The binder covered a largely helical surface of a bacterial antitoxin VbhA domain-containing protein. Small and bulky nonpolar side chains lay together on this surface, interspersed with charged groups and bordered by a connecting loop and the end of the chain. The binder itself was a helical minibinder of 89 residues.

Target sequence: MSKDTKTPAPITDDERRKRQKAVDFARASVGLEGFKLSPECDALAVRYVNGEIEISEVIEGINEQAQRLPR

Starting binder sequence: PSAEEKFKEKVGEKTAEFVKNMARILKESGEKKKALLLLYLAVPLIIDARDVTPEEVREYLEEVFREIGLDLELVDRILEPAIEFAKRR

A model of the two together, with the target as the first chain:
């Protein structure tokens, strides 16, 4: 199995769990307000939890989605 | 220093500008659901990822919403889950 494609150090299990709790909390709050995340925003959140992207990349992706969203 | 300058120092210019962009969409859009949803998602993640408190985020959100002319009760609703989350770590 090749692992040479990962450049930044992986996040710790503790950090992943912490990110998962924050995303779960945000997702639940969004759902209780009657909103639905787009598949693109949900994918950004999953990648953030897995340590594939950082908060700045999440914010950039969300901002791009906001520019494309219909009313 | 303004709430904006303090917030930028902790989270960066792009994150602070994102918040302003969402507020502008909320104000100018007839249907505000998407911008509000993105703030509901982003604010807890920003607090988790950066050395910024919910109180500091509230201060900036209130400044932005007041300037643009949005209801400040929306700030409370956006932050309520994040404050609850931060209290529990």
């Amino acid at each position: 199995m090749s692992k040479d494609t990962k450049t930044p150090a992986p996040i710790t299990d503790d950090e992943r769990r912490k990110r998962q709790k924050a995303v779960d909390f945000a997702r639940a709050s969004v759902g209780l307000e009657g909103f639905k995340l787009s598949p693109e925003c949900d994918a950004l959140a999953v990648r953030y939890v897995n340590g594939e992207i950082e908060i700045s990349e999440v914010i950039e992706g969300i901002n791009e989605q906001a520019q494309r969203l219909p009313r | 220093p303004s709430a904006e300058e303090k917030f930028k120092e902790k989270v960066g210019e792009k994150t602070a500008e994102f918040v302003k962009n969402m507020a502008r969409i909320l104000k100018e859009s007839g249907e505000k659901k998407k911008a509000l949803l993105l703030l509901y998602l982003a604010v807890p993640l920003i607090i988790d990822a950066r050395d910024v408190t919910p109180e500091e985020v509230r201060e900036y959100l209130e400044e932005v919403f007041r300037e643009i002319g949005l209801d400040l009760e929306l700030v409370d609703r956006i932050l309520e889950p994040a404050i609850e989350f931060a209290k529990r770590r």

At the start, the binder's third helix supplied most of the contacts, with the second and fifth helices providing nearly all the rest. Each round made one edit to the running best and compared the variant with it. Every structure and binding outcome described here was predicted by computation, and none was measured.

## Round 1: position 45

The first edit was Leu45 to Gly, in the binder's third helix, where the leucine rested against target Ala22, Val23 and Tyr48. The variant ranked lower, and the starting design remained the running best. The complex could not be modelled reliably, so the new contacts were unknown. Glycine probably cost both nonpolar packing and helix stability, since it has no side chain and an unusually flexible backbone.

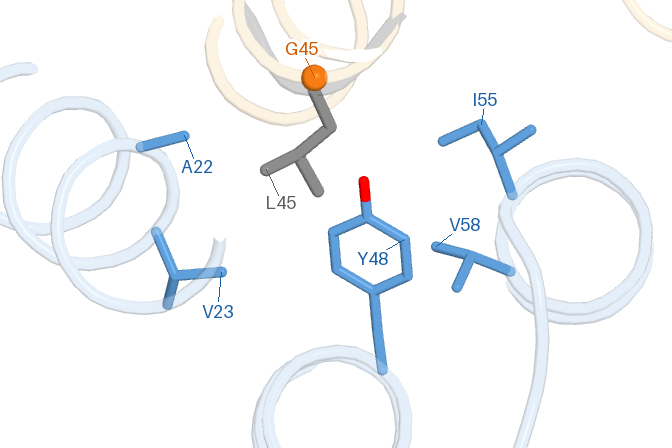
Leu45 to Gly, laid onto the earlier design's pose near target Ala22, Val23 and Tyr48, with the old side chain gray, the new residue orange and target residues blue. Each close-up shows one of several predicted models, with close polar atoms joined by dashes; the text follows the consensus of the predictions, so the two can differ.

## Round 2: position 41

One turn earlier in the same helix, Leu41 touched target Leu37 and Ile62. The edit Leu41 to Tyr was predicted to strengthen binding greatly and was carried forward. Tyrosine kept both contacts and also reached target Ala26, Arg27 and Val30, while binder Leu45 gained contact with target Ala26. The longer aromatic side chain appeared to fill space that leucine had left open, linking separate segments of the target.

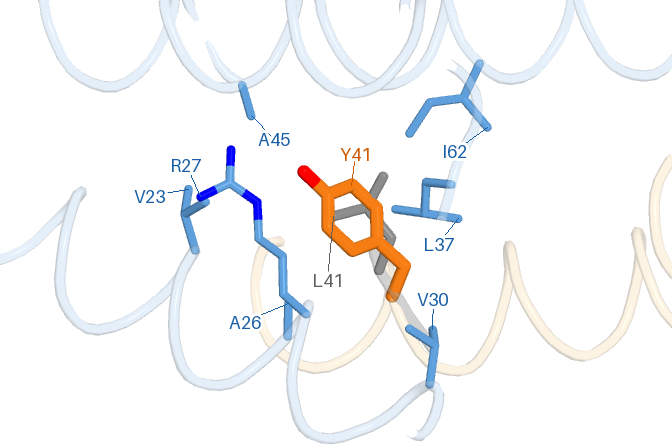
Leu41 to Tyr among target Ala26, Arg27, Val30, Leu37 and Ile62.

## Round 3: position 84

Glu84 to Phe replaced a fifth-helix glutamate that lay against target Phe25. The edit was predicted to weaken binding and was set aside. The new ring touched the same residue and nothing more, so the contacts did not explain the decline. Offering an aromatic partner to an aromatic target residue was not enough here.

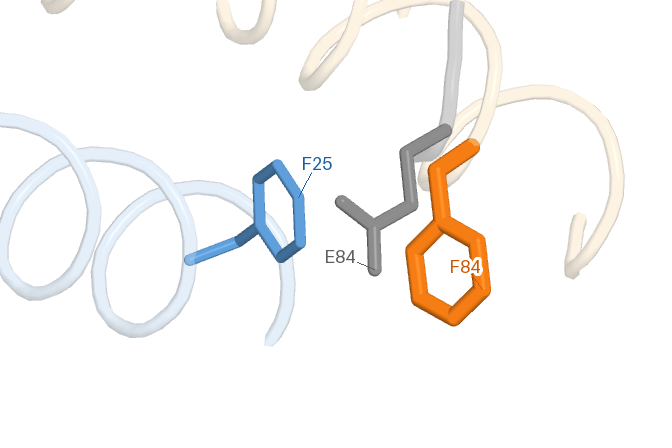
Glu84 to Phe beside target Phe25.

## Round 4: position 85

The neighbouring binder residue, Phe85, covered target Lys21, Ala22 and Phe25. With Phe85 to Val, the design ranked far lower, and phenylalanine stayed. Valine reached only Phe25 of the three, and binder Tyr41 lost its contact with target Arg27. A short, branched side chain was probably unable to span this stretch of target helix as a broad ring could.

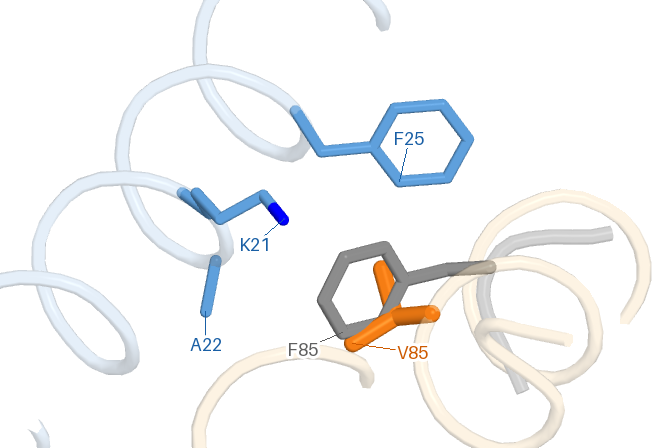
Phe85 to Val with target Lys21, Ala22 and Phe25.

## Round 5: position 50

Arg50 to Phe altered the end of the binder's third helix, where arginine leaned on target Ile55. This edit was predicted to boost binding, and the variant became the running best. Phenylalanine met the same isoleucine, plausibly a better match for an uncharged ring than for a charged side chain. Farther away, binder Ile25 gained contact with target Gln67, and binder Ser29 and Gly30 formed hydrogen bonds to the backbone of target Pro70, so the benefit may not have been wholly local.

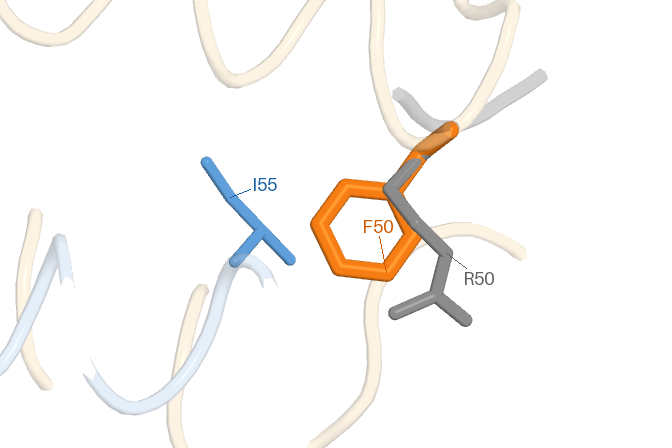
Arg50 to Phe next to target Ile55.

## Round 6: position 51

In the loop that followed, binder Asp51 only grazed target Lys18. Asp51 to Glu left the ranking essentially unchanged and was not adopted. Glutamate carried the same charge on a longer side chain, yet its contact with the lysine was just as marginal, as might be expected at the rim of an interface.

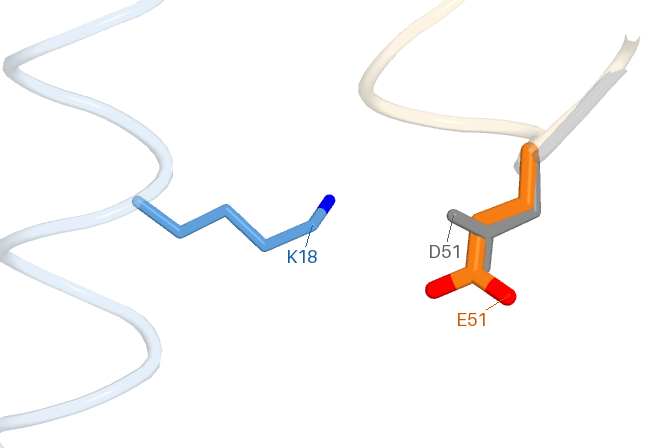
Asp51 to Glu near target Lys18.

## Round 7: position 33

Lys33 to Glu reversed the charge of a third-helix residue that formed a salt bridge with target Glu33. Predicted binding was about the same, and the lysine was retained. The binder's new glutamate had no lasting contact with the target, and binder Tyr41 lost its packing against target Val30. The salt bridge apparently contributed little, as is common when water competes for exposed charges.

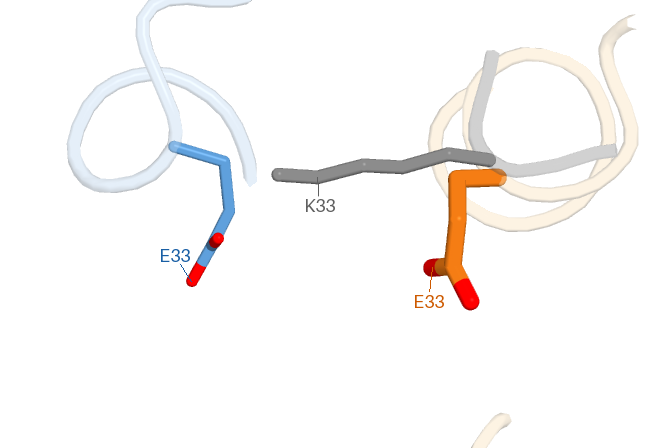
Binder Lys33 to Glu with the target's Glu33.

## Round 8: position 29

Binder Ser29, in the loop before the third helix, made a hydrogen bond to the backbone of target Pro70. Ser29 to Tyr was predicted to diminish binding and was dropped. Tyrosine lay against target Arg71, but binder Gly30 lost its backbone hydrogen bonds to target Pro70 and Arg71, and binder Ile25 parted from target Gln67. The bulky ring probably prevented the close approach that these interactions required.

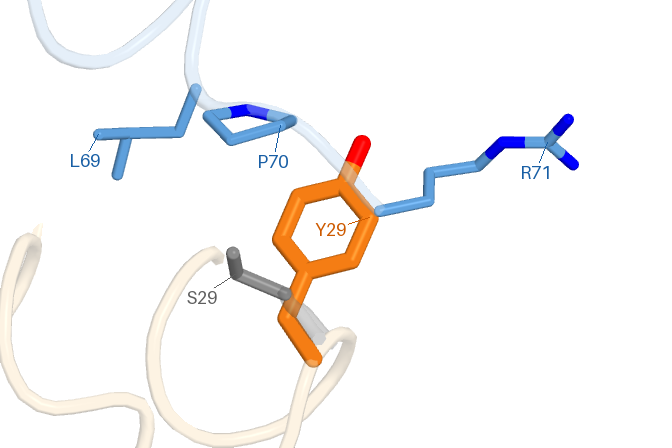
Binder Ser29 to Tyr alongside target Leu69, Pro70 and Arg71.

## Round 9: position 40

The edit Tyr40 to Arg fell in the third helix, at a residue that in the running best merely brushed target Val30. The variant ranked higher and took over as the running best. Arginine packed against that valine and donated a hydrogen bond to the backbone of target Ser29. Among other shifts, binder Met22 gained contact with target Ile62, and binder Pro81 with target Ser29. Arginine likely suited the site because its flexible stem could lie on a nonpolar surface while its tip reached a carbonyl oxygen.

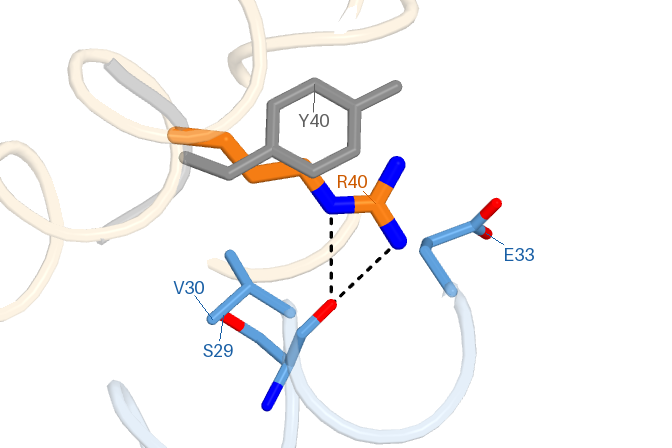
Tyr40 to Arg with target Ser29, Val30 and Glu33.

## Round 10: position 37

Binder Leu37, also in the third helix, sat against target Val30, Glu33 and Phe35. Leu37 to Met made no appreciable difference to the ranking, so leucine was kept. Methionine touched the same residues, and binder Lys33 added a hydrogen bond to the backbone of target Glu33. The site seemed to accept either nonpolar side chain, the two being similar in volume.

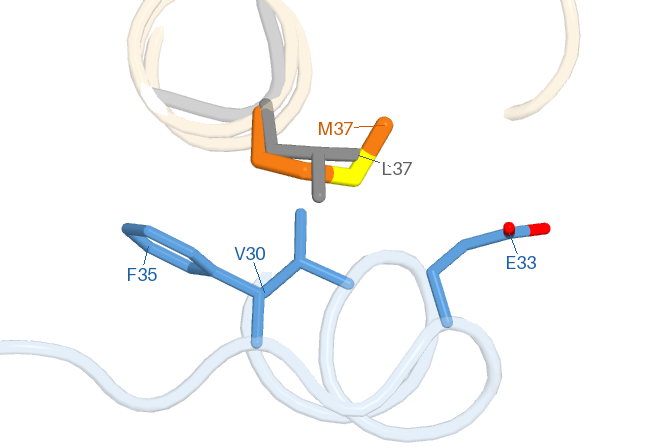
Binder Leu37 to Met beside target Val30, Glu33 and Phe35.

## Round 11: position 31

Glu31 to Phe changed a binder loop residue that rested on target Pro70. The edit was predicted to weaken binding sharply and was discarded. Phenylalanine found no stable partner on the target. Binder Ser29 lost its hydrogen bond to target Pro70, and binder Met22 and Ile25 separated from target Ile62 and Gln67, respectively. These losses suggested that the loop and the adjoining helix no longer sat as closely against the target.

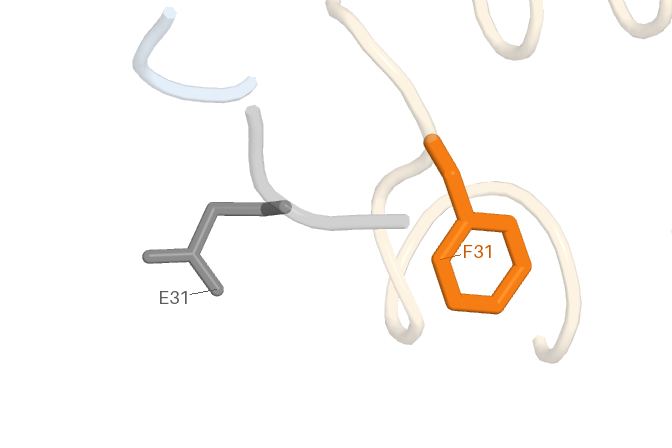
Glu31 to Phe, with the old binder laid onto the new pose and no target residue near enough to be drawn.

## Round 12: position 85

Phe85 to Trp enlarged the fifth-helix ring, which at this stage contacted target Ala22 and Phe25. The variant ranked about level with the running best and did not replace it. Tryptophan preserved both contacts and added target Lys21. Taken with the valine variant, this implied that the position needed a large side chain, although bulk beyond phenylalanine brought no clear return.

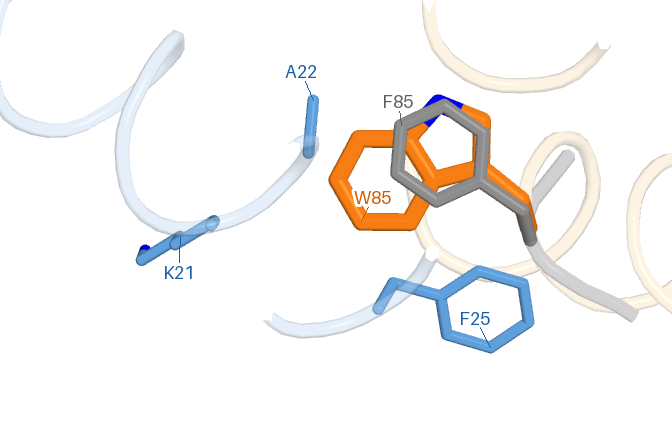
Phe85 to Trp with target Lys21, Ala22 and Phe25.

## Round 13: position 34

Near the start of the third helix, binder Lys34 lay against both Phe35 and Leu69 of the target. Lys34 to Ile ranked far lower and was not carried forward. Isoleucine held only the leucine contact, binder Gly30 lost its hydrogen bond to target Pro70, and binder Met22 and Ile25 lost packing as well. Lysine's long hydrocarbon stem probably bridged the target's loop and tail in a way that the shorter isoleucine could not, despite being more hydrophobic.

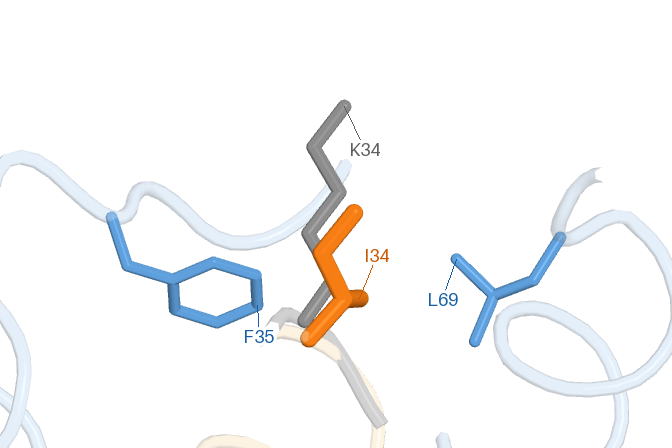
Lys34 to Ile near target Phe35 and Leu69.

## Round 14: position 30

Gly30 to Tyr added a side chain to a binder loop residue whose backbone was hydrogen bonded to those of target Pro70 and Arg71. Binding was predicted to stay much the same, and glycine remained. Tyrosine kept the bond to the proline and packed against the arginine in place of bonding to it. The new packing may have offset that loss.

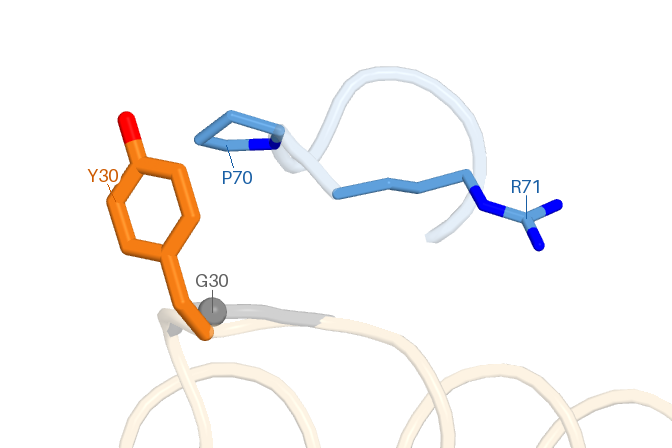
Gly30 to Tyr beside target Pro70 and Arg71.

## Round 15: position 18

In the binder's second helix, Phe18 contacted target Ile59, Ile62 and Asn63. Phe18 to Leu had little effect on rank, leaving the running best in place. Leucine touched target Ile59, Glu60 and Asn63, with a backbone hydrogen bond to the last, but no longer reached target Ile62. Nearby contacts were both gained and lost, which suggested that this face could adjust around a smaller nonpolar residue.

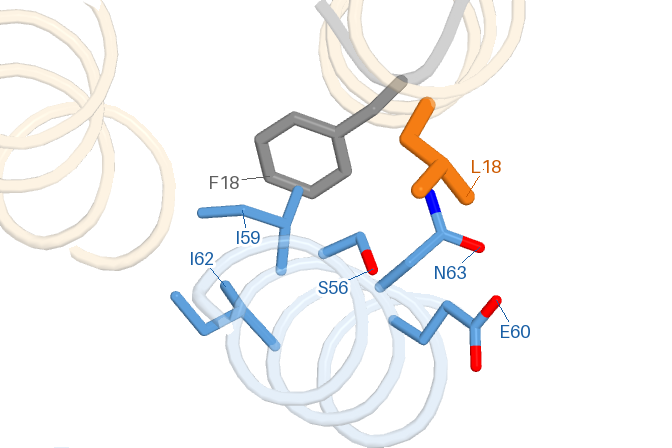
Phe18 to Leu among target Ile59, Glu60, Ile62 and Asn63.

## Round 16: position 22

Met22 to Leu lay one turn farther along that helix, where methionine met target Ile62 and Ala66. The edit was predicted neither to boost nor to diminish binding noticeably, and it was not retained. Leucine stayed on the alanine and exchanged the isoleucine for target Asn63, apparently an even trade between side chains of similar size.

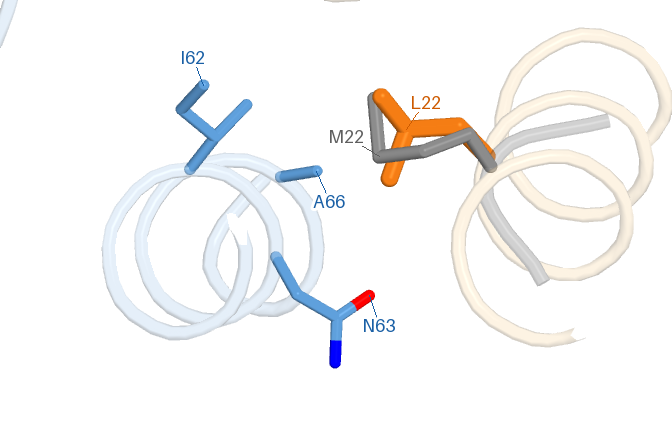
Met22 to Leu with target Ile62, Asn63 and Ala66.

## Round 17: position 46

Binder Ile46, in the third helix, made only glancing contact with target Ile59. After Ile46 to Phe, the design ranked about the same, so isoleucine was kept. The ring packed more fully against target Ile59, but binder Met22 lost contact with target Ile62, and the two effects may have cancelled.

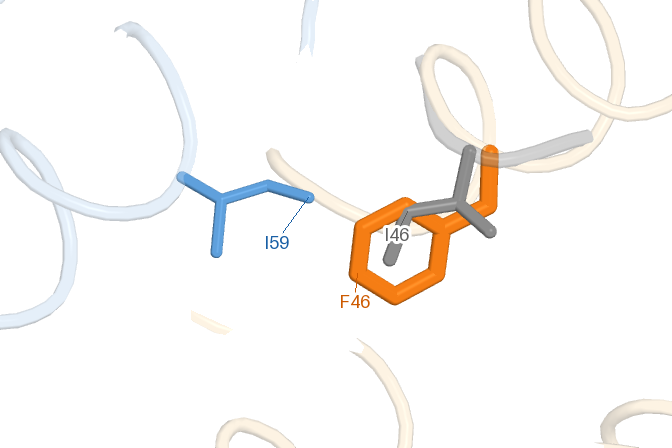
Ile46 to Phe next to target Ile59.

## The overall best and the target's preferences

The overall best was the design from round 9, which combined Leu41 to Tyr, Arg50 to Phe and Tyr40 to Arg. It ranked far higher than the start, and its interface was predicted with confidence.

Final binder sequence: PSAEEKFKEKVGEKTAEFVKNMARILKESGEKKKALLLLRYAVPLIIDAFDVTPEEVREYLEEVFREIGLDLELVDRILEPAIEFAKRR

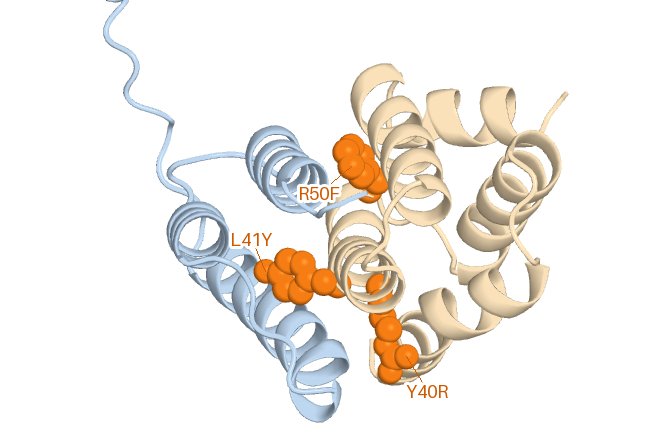
The whole final complex, with the target pale blue, the binder pale orange and the side chains that differ from the start as orange spheres.

The predictions favored a binder whose third helix laid substantial nonpolar side chains along the target. Tyrosine at binder position 41, spanning target Ala26 to Val30 and reaching Leu37 and Ile62, gave the largest gain. It was supported by leucine at 45 against target Ala22 and Val23, phenylalanine at 50 against target Ile55, and arginine at 40 bonded to the target backbone. Reach also appeared to matter at binder position 34, where lysine touched both target Phe35 and Leu69, and at 85, where either phenylalanine or tryptophan covered target Ala22 and Phe25.

Against the target's tail, the predictions favored a binder loop that kept Ser29 and Glu31, with its hydrogen bonds to target Pro70 intact. Binder positions 18, 22, 37 and 46 tolerated the nonpolar alternatives tried, as 30 did tyrosine and 33 and 51 did glutamate. The choices to avoid in the binder were glycine at 45, shorter branched residues at 34 and 85, and the aromatic replacements tried at 29, 31 and 84, all of which were predicted to weaken binding.